Researcher: The target is a methyltransferase type 11 domain-containing protein, with this sequence: MQYDHVDYCQRVDQLGNFATASASLIYACHVLEHFSRWDYTKVLKEWHRVLEPGGVLRLSVPDFAACAKLYYEEGLQSGLTGLVGLVVGGQRDQYDFHGMIFDEQILTGSLLEVGFTSVRPWDWRHVEHGQIDDYSQAYLPHMDKEHGLLMSLNLEATA

The starting nanobody, numbered sequentially along its chain, is: QVQLVESGGGLVQAGGSLRLSCAASGYTDGIDAMGWFRQAPGKEREGVAAMWLVMPALLYADSVKGRFTISRDKGKNTVYLQMDSLKPEDTATYYCAAGVRDSNDNLFDHWGQGTQVTVSS

Modeller: Every structure and outcome here is computed, and none is measured.

Researcher: What does F108L do in the binder's CDR3?

Modeller: It is predicted to destabilize the complex greatly. Phe108 rests against the target's Asn17 and Phe18, and its backbone hydrogen-bonds to Asn17. With leucine, no reliable binding arrangement emerges, suggesting that the aromatic ring matters.

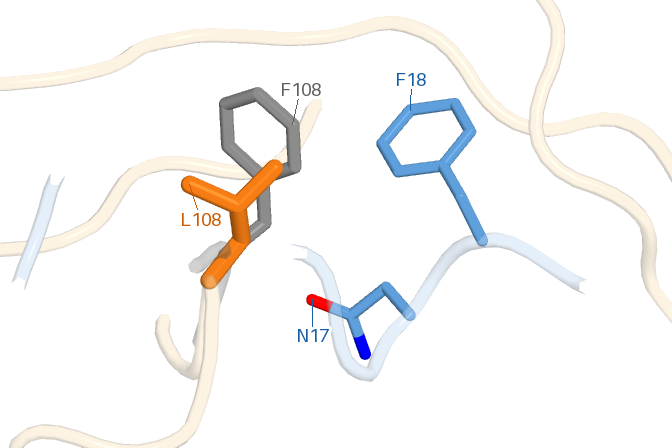
F108L beside the target's Asn17 and Phe18, with the old side chain gray, the new one orange and target residues blue. Only one of the repeated predictions is pictured each time, with dashes for its possible hydrogen bonds; the text goes by what most predictions agree on, which may be fewer bonds.

Researcher: And W52Y, in CDR2?

Modeller: Computed binding goes down sharply. Trp52 lies against the target's Gln10, Arg11, Val12 and Leu15, and hydrogen-bonds to the Arg11 backbone. The mutant's placement is uncertain; tyrosine probably cannot reproduce the indole's breadth and bonding geometry.

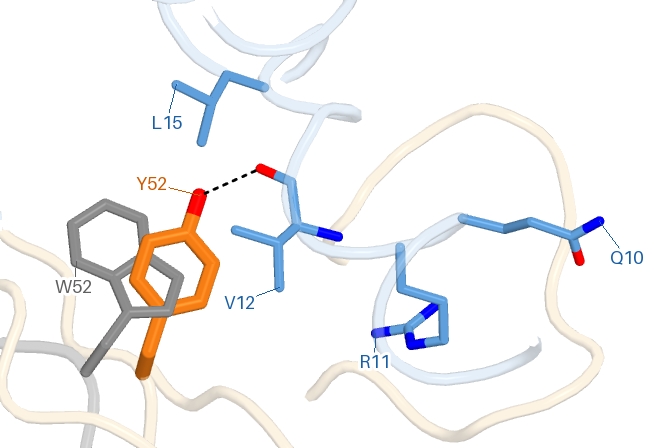
W52Y with the target's Gln10, Arg11, Val12 and Leu15.

Researcher: How does V100T, in CDR3, fare?

Modeller: It is a predicted gain and becomes the best design so far. Both residues hydrogen-bond through their backbone to the target's Arg11. Elsewhere, the binder's Asn106 gains a backbone bond to Arg11, and its Asp62 meets the target's Ser22. Threonine keeps valine's shape while adding a hydroxyl, which may help settle the loop.

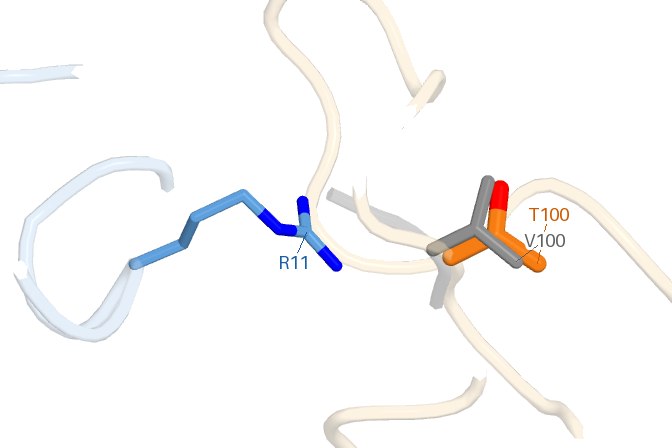
V100T next to the target's Arg11.

Researcher: With Thr100 in place, what about M55P in CDR2?

Modeller: That is computed to be very unfavorable. Met55 touches the target's Tyr95 and makes a backbone hydrogen bond to Gln10. Proline has no amide hydrogen and restricts the backbone, either of which could explain why the mutant finds no dependable fit.

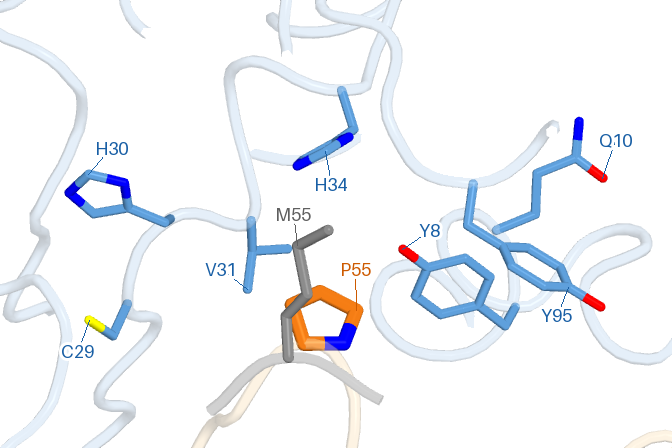
M55P near the target's Gln10 and Tyr95.

Researcher: What happens with D32T, in CDR1?

Modeller: A large predicted loss. Asp32 forms a salt bridge with the target's Arg11, whereas threonine makes no lasting contact. The binder's Trp52 also loses its hold on Gln10 and Arg11. New contacts from binder Ala50 and Met55 apparently do not compensate.

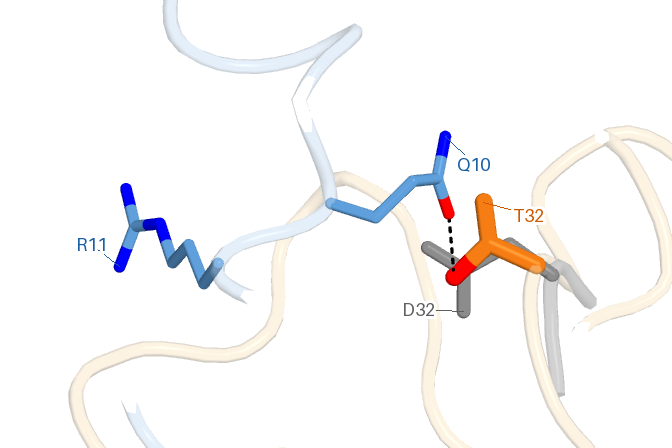
D32T with the target's Gln10 and Arg11.

Researcher: And P56L, in CDR2?

Modeller: This mutant is expected to be a stronger binder, and is now the best design so far. Pro56 sits against the target's Cys29. Leucine keeps the backbone hydrogen bond to Cys29 and reaches the target's Tyr27, Ile132 and Asp134, so wider hydrophobic packing is a likely reason. The binder also adjusts: Leu58 meets the target's His129, Asp32 touches Gln10, and Trp52 moves its hydrogen bond from the Arg11 backbone to that of Gln10.

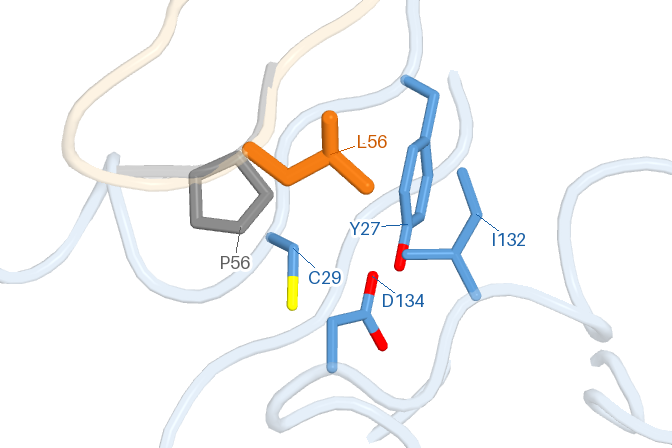
P56L among the target's Tyr27, Cys29, Ile132 and Asp134.

Researcher: What about L56I on that design?

Modeller: Computed binding falls steeply. Isoleucine keeps the backbone bond and touches the target's Cys29 and Asp134, but misses Tyr27 and Ile132, while binder Leu58 loses His129. Branching nearer the backbone seems to leave it short of the hydrophobic patch.

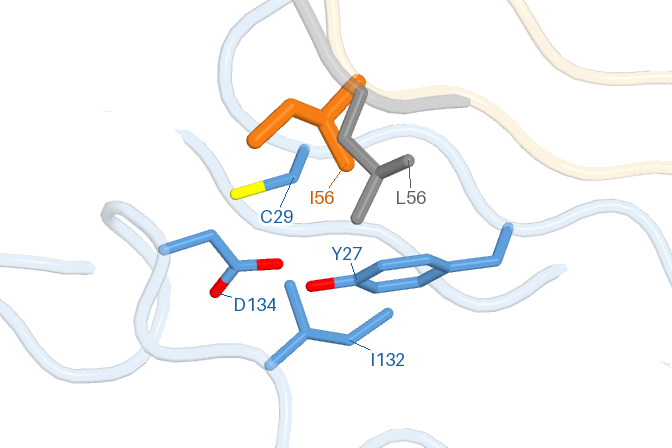
L56I with the target's Tyr27, Cys29, Ile132 and Asp134.

Researcher: How does L59F do, further along CDR2?

Modeller: It is predicted to destabilize the complex severely. Leu59 nestles among the target's Phe18, Ala23 and Ile26. The mutant cannot be placed with confidence, perhaps because a rigid ring is too bulky for that hydrophobic site.

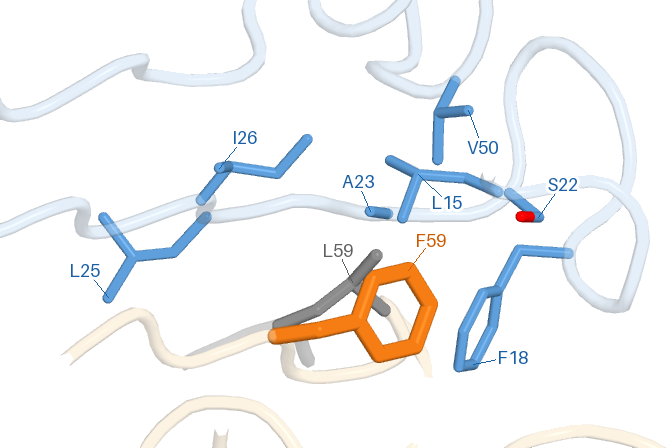
L59F near the target's Phe18, Ala23 and Ile26.

Researcher: And L58I next door?

Modeller: Computed binding is essentially unchanged, so Leu58 stays. Isoleucine loses the target's His129 but still lies against its Tyr27 and pairs with that residue's backbone. Those shared contacts appear to be the important ones.

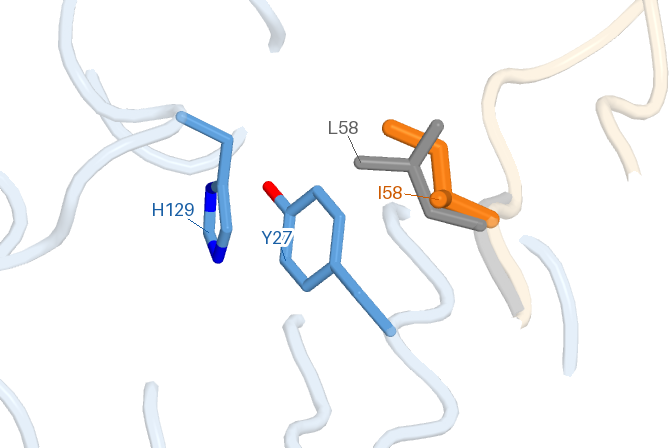
L58I beside the target's Tyr27 and His129.

Researcher: What does G99V do in CDR3?

Modeller: It is computed to be unfavorable. Gly99 only grazes the target's Arg11, and valine finds no consistent partner. The binder's Ser103 loses a backbone bond to Arg11, and its Asp32 and Trp52 lose contacts with Gln10. Despite new packing by binder Asn106 and Leu107, the added bulk may disturb the surrounding loops.

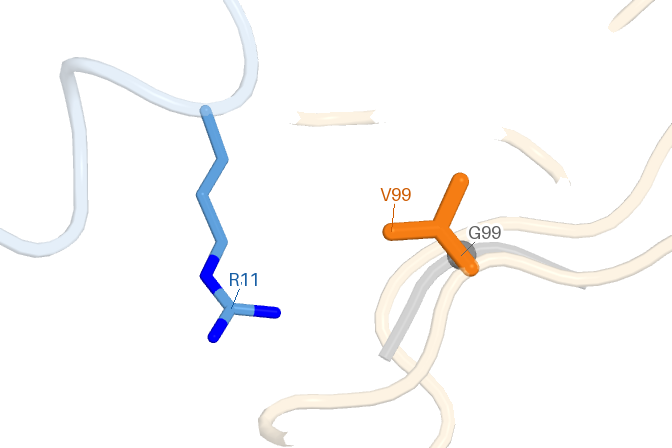
G99V near the target's Arg11.

Researcher: And L107D, in the same loop?

Modeller: The mutant is expected to be a weaker binder. Leu107 leans on the target's Arg11. Aspartate forms no salt bridge there; it instead touches Gln14, Leu15 and Asn17, and hydrogen-bonds to Asn17. Binder Trp52 loses its bond to Gln10. The new polar contacts probably do not repay burying a charge and giving up nonpolar packing.

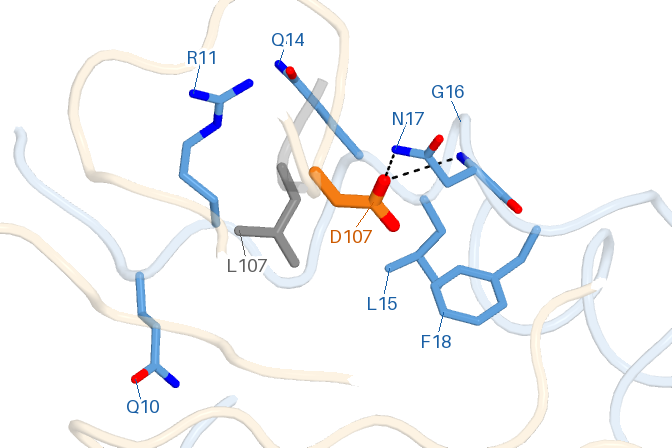
L107D with the target's Arg11, Gln14, Leu15 and Asn17.

Researcher: Back in CDR2, what about L56F?

Modeller: Computed binding goes down a long way. Phenylalanine keeps all of leucine's partners and also presses on the target's Cys29, so the local contacts do not explain it. The binder's Asp32, Trp52 and Val54 each lose an interaction with the target's Gln10, which suggests that fitting the ring displaces the loop.

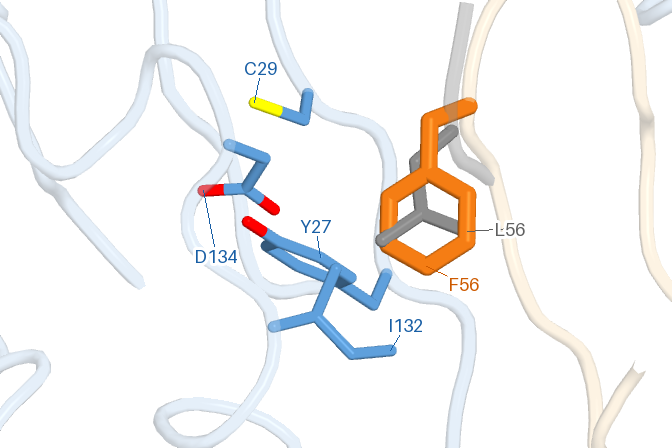
L56F among the target's Tyr27, Cys29, Ile132 and Asp134.

Researcher: How does F108Y fare?

Modeller: It is a major predicted loss. Phe108 fits against the target's Asn17 and Phe18, but tyrosine, like leucine, yields no trustworthy arrangement. Aromaticity alone seems insufficient, and the hydroxyl may lack room or a partner.

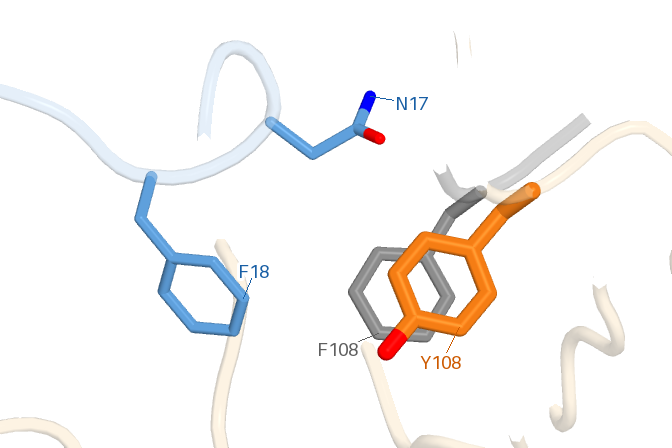
F108Y beside the target's Asn17 and Phe18.

Researcher: What about D32L, in CDR1?

Modeller: It is predicted to stabilize the complex, making this the best design so far. Since P56L, Asp32 only touches the target's Gln10, so there is no salt bridge to lose. Leucine spans Asp7, Gln10 and Arg11, probably using their nonpolar stretches, which the shorter threonine does not manage in the earlier design. The binder's own Tyr27 also engages the target's Gln2 and Tyr3, though binder Tyr60 loses its packing on Leu25.

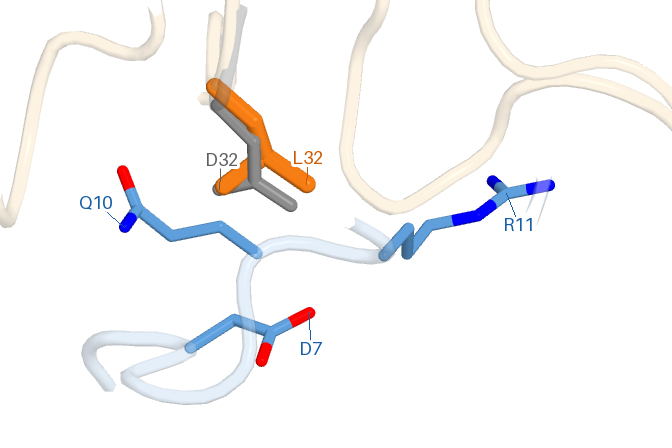
D32L with the target's Asp7, Gln10 and Arg11.

Researcher: With Leu32 carried forward, what does L107F do?

Modeller: There is no clear predicted change, and Leu107 remains. Phenylalanine leans on the target's Arg11 just as leucine does, although binder Tyr27 and Arg101 lose contacts near the target's N-terminus. Either nonpolar side chain seems to serve.

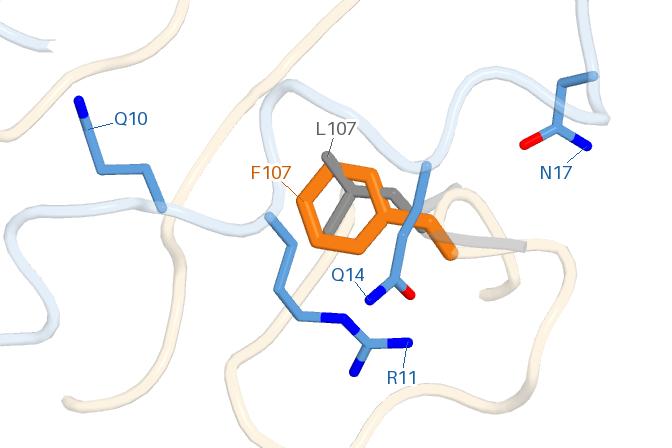
L107F near the target's Arg11.

Researcher: And N106L, beside it?

Modeller: The substitution is computed to be about neutral and is not kept. Both side chains touch the target's Gly16 and Asn17, so the amide appears dispensable. Binder Tyr27 again lets go of the target's Gln2 and Tyr3, with little apparent cost.

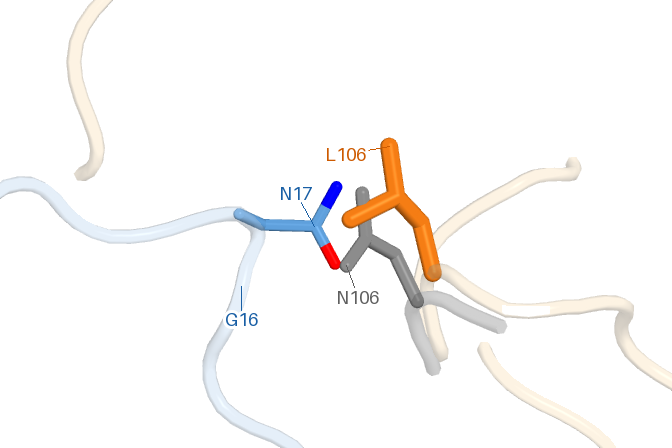
N106L beside the target's Gly16 and Asn17.

Researcher: What happens with L59G, in CDR2?

Modeller: The mutant is expected to be a much weaker binder, and its position on the target is uncertain. Glycine removes the side chain that fills the space among the target's Phe18, Ala23 and Ile26, and loosens the backbone. Together with L59F, this points to a site with a narrow size preference.

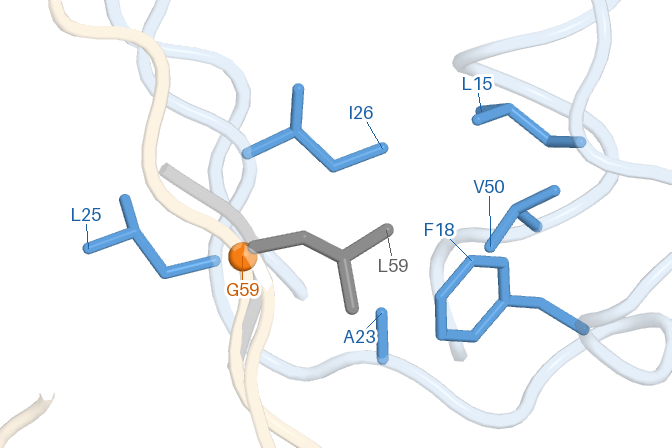
L59G laid onto the earlier design's pose, with the target's Phe18, Ala23 and Ile26.

Researcher: And D105Y, in CDR3?

Modeller: Computed binding stays about level, so Asp105 stays. Aspartate just brushes the target's Arg11 and Gln14. Tyrosine lies along Gln14, Leu15 and Gly16, adds backbone bonds, and hydrogen-bonds to Glu46 and Arg49. However, binder Thr100 loses its bond to Arg11, and binder Asp102 leaves the target's Tyr3. The changes may simply cancel.

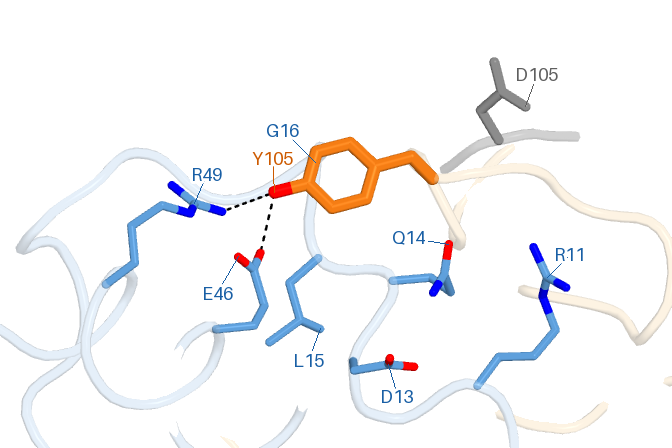
D105Y with the target's Gln14, Leu15, Gly16, Glu46 and Arg49.

Researcher: Which design is best overall?

Modeller: The one combining V100T, P56L and D32L. Its predicted binding is far better than the starting nanobody's, and its interface is modelled with confidence.

Its sequence is: QVQLVESGGGLVQAGGSLRLSCAASGYTDGILAMGWFRQAPGKEREGVAAMWLVMLALLYADSVKGRFTISRDKGKNTVYLQMDSLKPEDTATYYCAAGTRDSNDNLFDHWGQGTQVTVSS

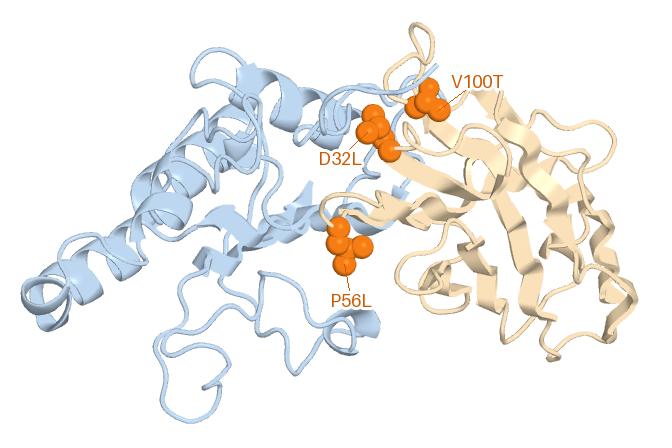
The final complex, with the target pale blue, the binder pale orange and the side chains changed by V100T, P56L and D32L as orange spheres.

Researcher: What does this target want from a binder?

Modeller: The predictions favor backbone pairing from binder positions 56 to 62 along the target's Ser22 to Cys29, with closely fitted hydrophobic side chains. Binder position 56 prefers leucine against the target's Tyr27 and Ile132, and 59 prefers leucine among Phe18, Ala23 and Ile26, while 58 accepts leucine or isoleucine.

Around the target's Asp7 to Phe18, they favor a binder with tryptophan at 52, phenylalanine at 108, leucine at 32, threonine at 100 and a nonpolar residue at 107. Positions 105 and 106 look more forgiving.

They argue against proline at 55, threonine at 32, valine at 99, aspartate at 107, and changes of size or shape at 52, 59, 108 or Leu56. Extra contacts are not enough when a substitution disturbs the binder's grip on the target's Gln10 and Arg11.